# Reshaping a Nanobody Against a TonB-Dependent Receptor Domain

The surface covered by the nanobody was a sheet of β-strands and its adjoining loops, where a hydrophobic patch lay among charged and polar side chains. It belonged to a TonB-dependent receptor domain-containing protein from an uncultured *Desulfobacter* species.

Target sequence: MDEVRKLGVEFSVEKKNFLIEGLGAMGSITYTDAEIVKNTNYPESEGKSFPRVPEWTVNTVLSYSPIQDLSIVVGGRYASKPYGDLDNSDNVEGVYGSYDSYLVFDTKIVYTFLKNWKMSLGVDNITAELYHNSHPYPRRTYSAMLEAAF

Starting nanobody: QVQLQESGGGLVQAGGSLRVSCAASGRTFSTYVMAWFRQAPGKEREFLAAMRRDGTTDYGDSVRGRFTISRDYAKNSVDLQLDGLRPEDTAVYYCAALRRPHYYRFSLMYDYWGQGTQVTVSS

A model of the two together, with the target as the first chain:
Amino acid sequence: MDEVRKLGVEFSVEKKNFLIEGLGAMGSITYTDAEIVKNTNYPESEGKSFPRVPEWTVNTVLSYSPIQDLSIVVGGRYASKPYGDLDNSDNVEGVYGSYDSYLVFDTKIVYTFLKNWKMSLGVDNITAELYHNSHPYPRRTYSAMLEAAF
Amino acid sequence: QVQLQESGGGLVQAGGSLRVSCAASGRTFSTYVMAWFRQAPGKEREFLAAMRRDGTTDYGDSVRGRFTISRDYAKNSVDLQLDGLRPEDTAVYYCAALRRPHYYRFSLMYDYWGQGTQVTVSS
């Protein structure tokens, strides 16, 4: 691969106390145009989209603190389907070896107590979406953490 | 529990380069998505770069083309090479870790943080 041109724009916003006190909202949207400009080893790929780069991505977070020591957080992540090959001929999704679009939501609850303790509970990929980057990503996953700092 | 330690900050002239490193305990890089953020006084933490567990990377728009995230297997660290530094790059640089398969561009989703390393760029 001799030359790739990658152009993009990103818009992002962050707002504390969105609509009500304690509710925060954050979001970004990115457009990326990645073009193969020169490829001596495979000239037919010139002018095509660079593989494995989604054209659109969206990253969002909503957080809510009903009380000072408790945070409830929901994240959302979207990516459009990228191409997996140099000639941009693949349109297969949902199987081993594919490069999928996805829309996934993750959650986290964080509670601090006794000044120095923090407990976190989380659920990743709440809807158990099956999606691939050649290999499947984990579906719904649960987590817990307890941490102390003195 | 993951412990993160940044190093490599300092004072540099505009146009210069600096390498900051994030050393991590245990099996951090096989379990966590790693990211770099920075925070200038009075501002929110800004996303700079992320490295997924499979080694793929992404960058914030303000630093794309100038900063490079990489893994140093000998030091068991994730490094951020800062090139073409400008006075507006002056900030505390933080390493963060996320127990999820994909990064977020927003600091609120990250589970572990280092203490930060100061980078100061003079004119």

Residues are numbered sequentially along each chain, not by an antibody convention. All structures and binding effects described here were computed, and none was measured in a laboratory.

The nanobody initially made most of its contacts through CDR3, its third binding loop. Each step altered the reference, meaning the best design so far.

## Step 1: Y104S

Tyr104, in the binder's CDR3, lay against target Val61, Gly75, Arg77 and Asp106, hydrogen-bonding to Asp106 and the Gly75 backbone. Carrying Y104S, the binder was predicted to interact far more weakly than the reference. The variant could not be placed reliably, probably because serine was too short to replace the ring or reach its polar partners.

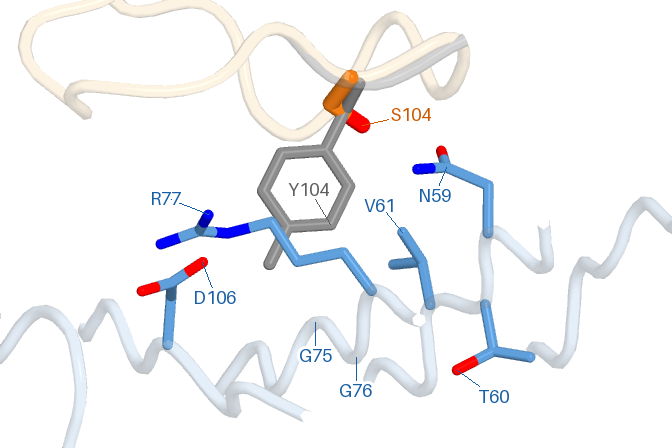
Y104S laid onto the earlier pose, with the old side chain gray, the new one orange and target residues, including Val61, Gly75 and Asp106, blue. Only one of the repeated predictions is pictured each time, with dashes for its possible hydrogen bonds; some don't hold up in repeat predictions, and the text doesn't count them.

## Step 2: F106W

Binder Phe106, also in CDR3, rested on target Met26, Gly27, Asn59 and Val61. The computed binding outlook for F106W was strongly negative. No dependable arrangement emerged, suggesting that the double ring of tryptophan fitted this site poorly.

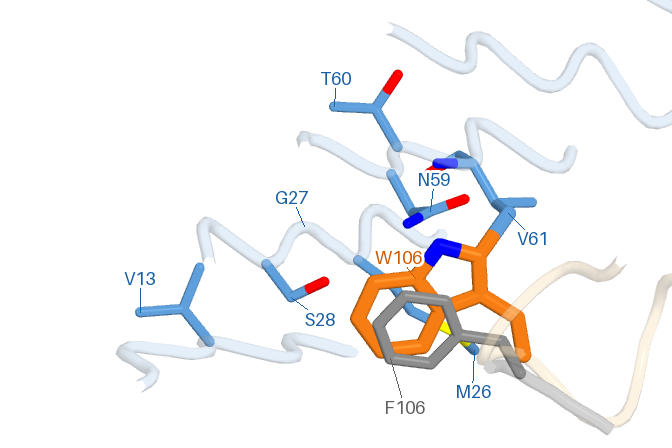
F106W beside target Met26, Gly27, Asn59 and Val61.

## Step 3: P101I+Y104F+Y112E

In CDR3, Pro101 grazed target Arg77, Tyr131 and Tyr137. Binder Tyr104 hydrogen-bonded to target Gly75 and Asp106, and binder Tyr112 touched target Met145. Relative to the reference, these changes were predicted to disfavor complex formation strongly. The binding geometry became uncertain. Losing the Tyr104 hydroxyl was a plausible cause, but it could not be separated from the other changes.

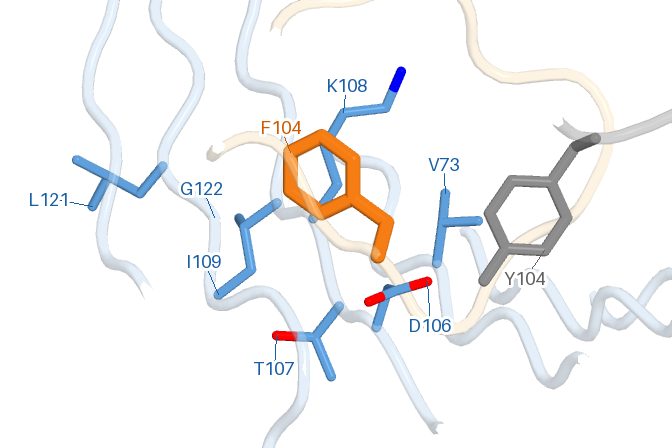
Y104F laid onto the earlier pose, near target Val73, Asp106 and Lys108.

## Step 4: Y103V

CDR3 residue Tyr103 only brushed target Asn59. The Y103V variant's affinity was estimated to be far lower than that of the reference, and its placement was unreliable. So slight a contact did not explain the loss; the tyrosine may have supported the loop's shape.

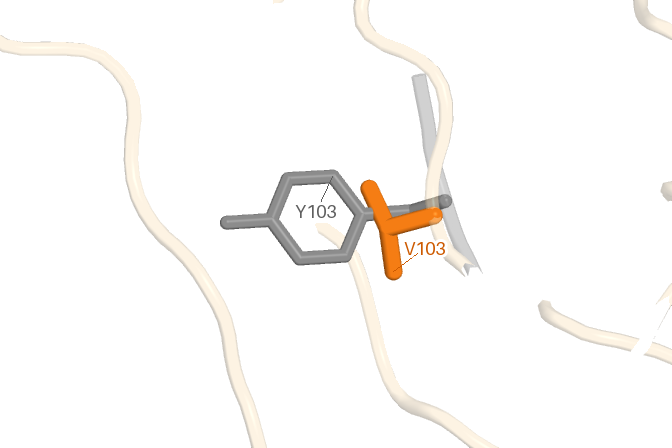
Y103V, with no target residue near enough to be drawn.

## Step 5: R100S+R105T+L108Y

Arg100 and Arg105 of CDR3 formed salt bridges with target Asp124 and Glu10, respectively. Binder Leu108 touched target Met26, and its backbone hydrogen-bonded to target Lys108. With these changes, the modelled interaction was much weaker than that of the reference. No trustworthy complex resulted, perhaps because the salt bridges were removed, although the bulkier tyrosine could also have interfered.

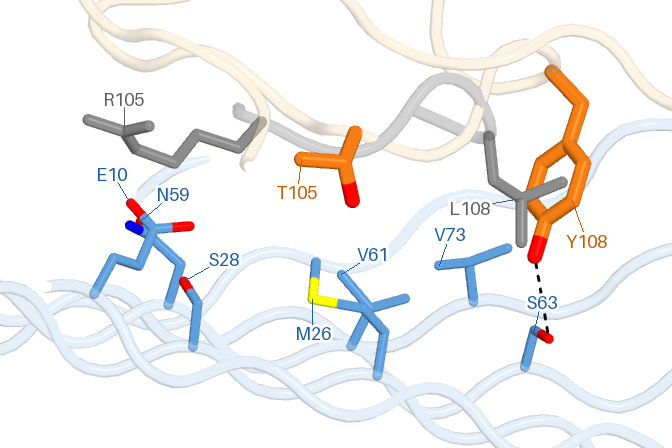
L108Y and R105T near target Glu10, Met26 and Val73.

## Step 6: Y103L+Y104T+F106M

Binder Tyr103 skimmed target Asn59, while binder Tyr104 and Phe106 both contacted target Val61. The predicted outlook for replacing all three was strongly negative. The variant found no convincing position, possibly because aliphatic side chains could not reproduce the broad packing of rings. The starting design remained the reference.

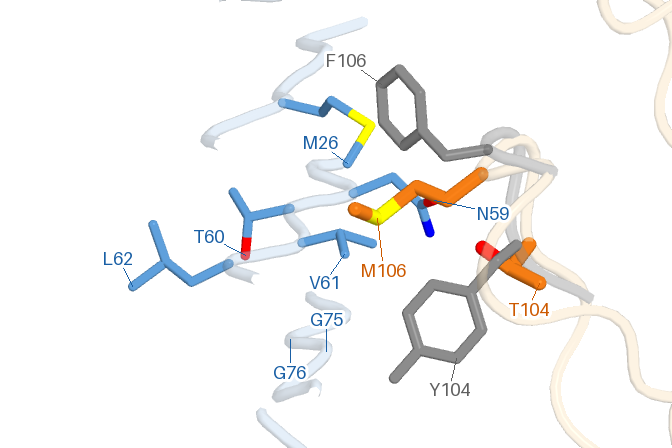
F106M and Y104T laid onto the earlier pose, near target Met26, Val61 and Gly75.

## Step 7: R100K+H102S+F106Y

Binder Arg100 engaged target Asp106, Asp124 and the Thr107 backbone. Binder His102 lay against target Arg77, Tyr131 and Tyr137, and binder Phe106 covered the patch around target Met26. Relative to the reference, the combination was predicted to favor complex formation, and it became the new reference.

The nanobody shifted. Its Lys100 kept the salt bridge to target Asp124, despite approaching the like charge of target Arg77, and its Ser102 hydrogen-bonded to target Asn59. Binder Tyr106 retained target Met26 and Val61 while reaching Ser63 and Val73. Binder Arg53 and Pro101 also gained contacts with target tyrosines. The new seating may have explained the gain, but no single change could be credited.

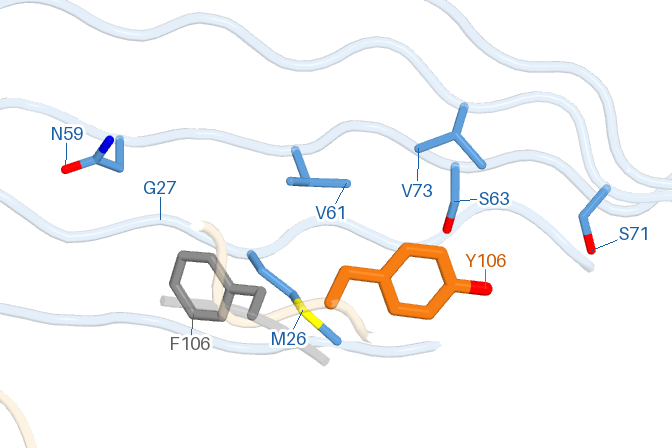
F106Y among target Met26, Val61, Ser63 and Val73.

## Step 8: Y104D

Binder Tyr104 still lay on target Val61, Gly75 and Arg77 and hydrogen-bonded to target Asp106. The Y104D variant's affinity was estimated to be far below that of the reference. Aspartate scarcely reached target Val61, and new polar contacts elsewhere did not compensate. Loss of the ring was the likely cause, perhaps aggravated by negative charge near target Asp106.

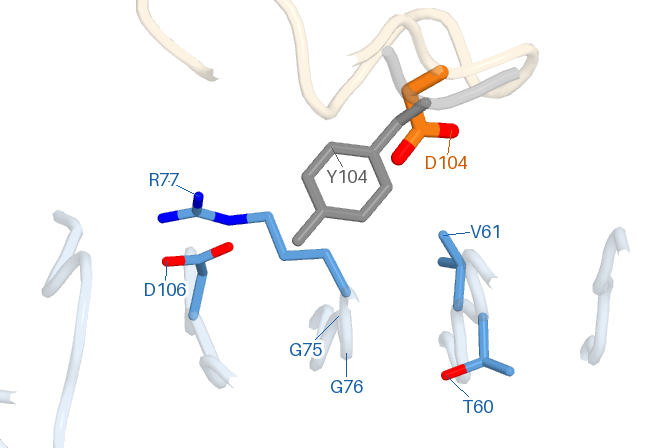
Y104D beside target Val61, Gly75, Arg77 and Asp106.

## Step 9: R99P+S102H+Y106F

Arg99 of CDR3 touched target Pro138, binder Ser102 bonded to target Asn59, and binder Tyr106 spanned the hydrophobic patch. Carrying one new proline and two reversions, the binder was predicted to interact far more weakly than the reference.

Pro99 made no lasting contact, binder His102 engaged target Tyr102, and binder Phe106 no longer reached target Ser63 or Val73. Either the lost contacts or proline's backbone constraint could have been responsible.

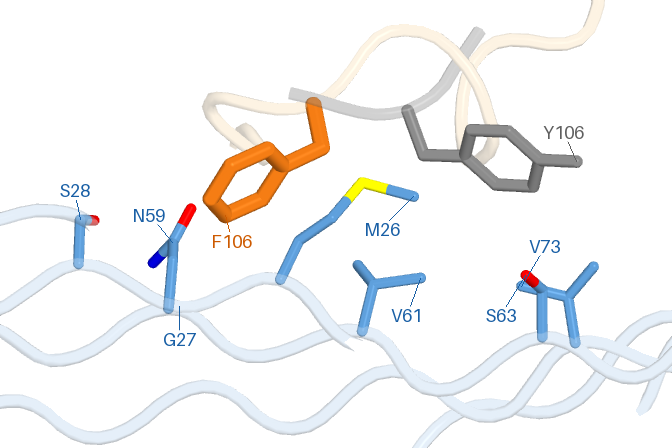
Y106F among target Met26, Val61, Ser63 and Val73.

## Step 10: R105Y

Binder Arg105 formed a salt bridge with target Glu10. The computed outlook for R105Y was strongly negative. Tyrosine hydrogen-bonded to Glu10 and touched target Ser12 and Ser28, but a neutral group apparently could not replace the charge pair. A salt bridge between binder Glu44 and target Lys16 also disappeared.

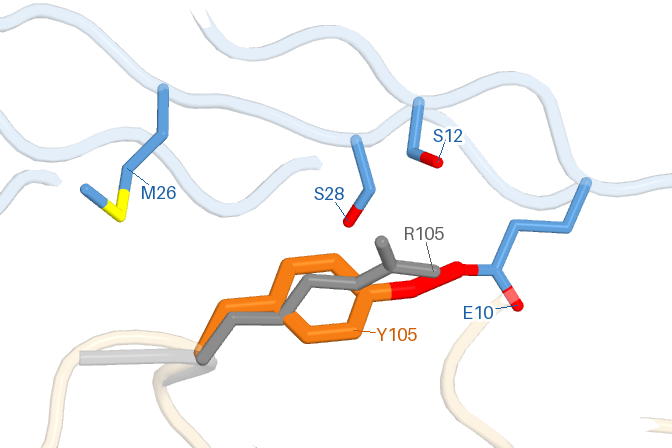
R105Y near target Glu10, Ser12 and Ser28.

## Step 11: D54I

Asp54, in the binder's CDR2 loop, leaned on target Val53. Relative to the reference, D54I was predicted to disfavor complex formation. Despite that hydrophobic neighbor, isoleucine made no persistent contact. The nanobody shifted, and its Arg53 and Pro101 lost contacts with target tyrosines, suggesting that aspartate had helped maintain the orientation.

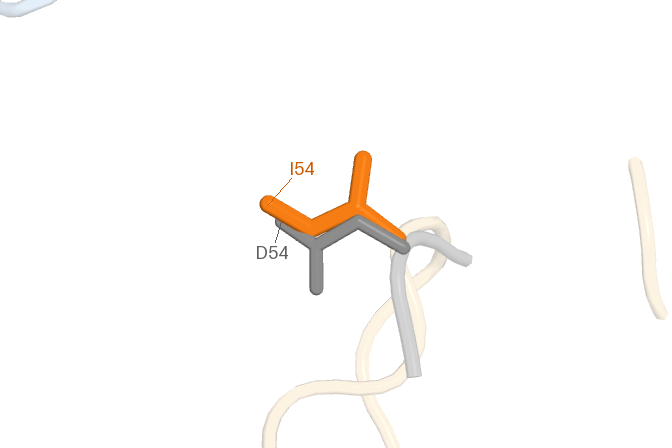
D54I with the old binder laid onto the new pose and no target residue near enough to be drawn.

## Step 12: R52Q+Y104N+R105H

Arg52 of CDR2 lightly touched target Thr30, Thr57 and Asn59. Binder Tyr104 occupied the site around target Gly75, and binder Arg105 paired with target Glu10. The variant's affinity was estimated to be lower than that of the reference.

None of the new residues held a steady contact. In a shifted pose, binder Tyr103 reached target Val61 and Gly75, perhaps partly replacing Tyr104.

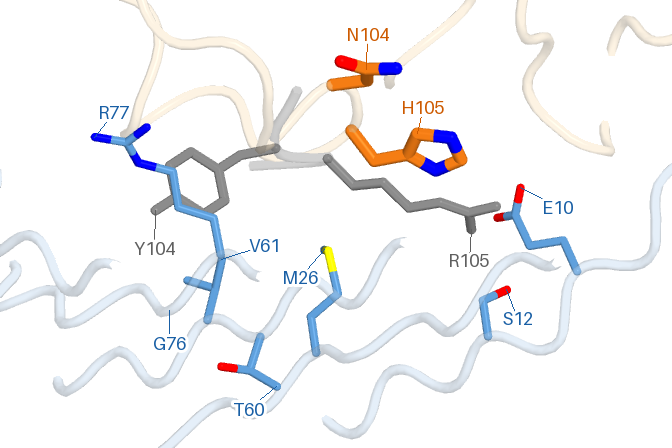
Y104N and R105H near target Glu10, Val61 and Arg77.

## Step 13: D58G

Asp58 of CDR2 sat close to target Glu10, another negative side chain. Carrying D58G, the binder formed a stronger modelled interaction than the reference, and the change was carried forward.

Glycine hardly touched Glu10, but binder Tyr103 gained a hydrogen bond to it, and binder Arg52 gained one to target Thr30. Relief of charge repulsion probably let neighboring residues settle, although glycine's flexibility may also have contributed.

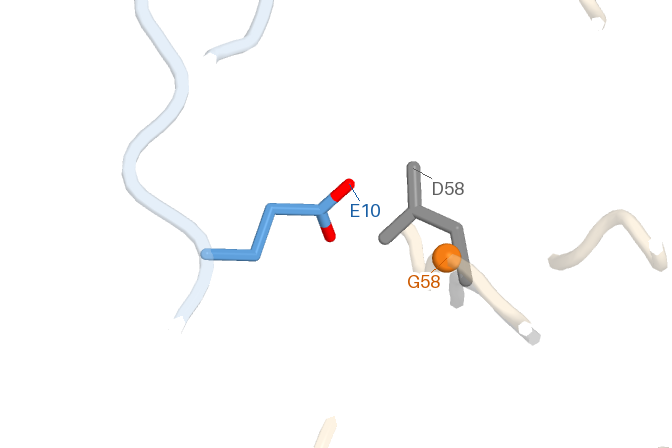
D58G beside target Glu10.

## Step 14: R52H+T57L+L98I

Binder Arg52 now hydrogen-bonded to target Thr30 and Thr57. The binder's own Thr57, in CDR2, and Leu98, in CDR3, had no consistent target contact. The predicted outlook for this combination was negative.

None of the replacements engaged the target steadily, and binder Arg53, Tyr103 and Tyr106 each lost a contact. Histidine's shorter reach was a plausible cause, though it was not tested alone.

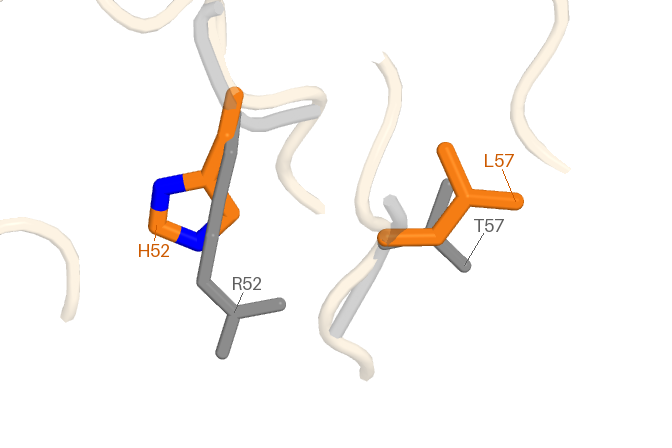
R52H and T57L with the old binder laid onto the new pose and no target residue near enough to be drawn.

## Step 15: Y104I

Binder Tyr104 contacted target Val61, Gly75 and Arg77 and retained its hydrogen bond to target Asp106. Relative to the reference, Y104I was predicted to disfavor complex formation. Isoleucine made no stable contact, binder Tyr103 moved toward the vacated site, and binder Arg52 lost its hydrogen bonds. Hydrophobicity alone seemed insufficient at this position.

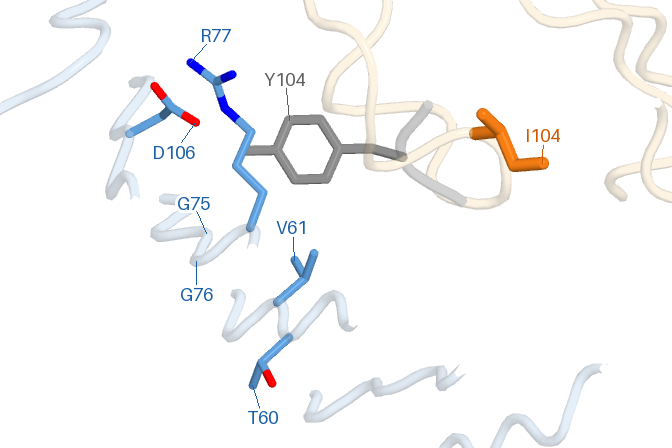
Y104I beside target Val61, Gly75, Arg77 and Asp106.

## The resulting design

The best design came from step 13 and carried D58G+R100K+H102S+F106Y. It was predicted to bind far better than the starting nanobody, with moderate confidence in the modelled interface.

Final sequence: QVQLQESGGGLVQAGGSLRVSCAASGRTFSTYVMAWFRQAPGKEREFLAAMRRDGTTGYGDSVRGRFTISRDYAKNSVDLQLDGLRPEDTAVYYCAALRKPSYYRYSLMYDYWGQGTQVTVSS

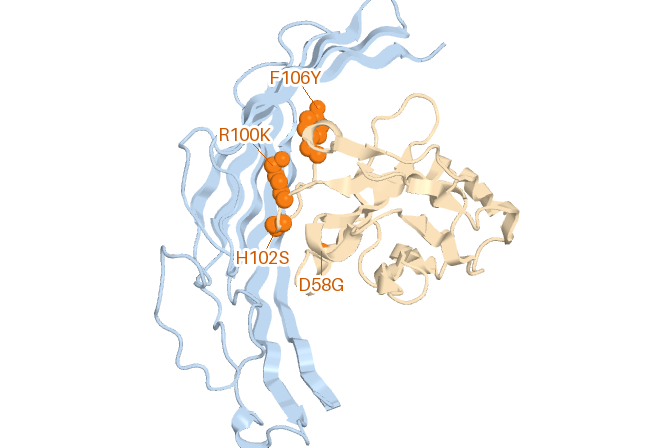
The final complex, with the target pale blue, the binder pale orange and side chains that differ from the start as orange spheres.

## What the target wanted from a binder

The predictions favored an aromatic CDR3 core. Tyrosine at binder position 104 combined ring packing with a hydrogen bond to target Asp106, and every variant replacing it fared worse. Tyrosine was also preferred to valine at binder position 103. At 106, the binder did best with tyrosine over target Met26, Val61 and Val73, a benefit seen only together with binder Lys100 and Ser102.

Around this core, the favored design paired opposite charges: binder Lys100 with target Asp124, binder Arg105 and Arg64 with target Glu10, and binder Asp111 with target Lys108, although Arg64 and Asp111 were never varied. In CDR2, it kept the long hydrogen-bond donors Arg52 and Arg53.

The predictions argued against a binder with tryptophan at 106, isoleucine in place of Asp54, a neutral residue at 105, or an acidic side chain at 58 facing target Glu10.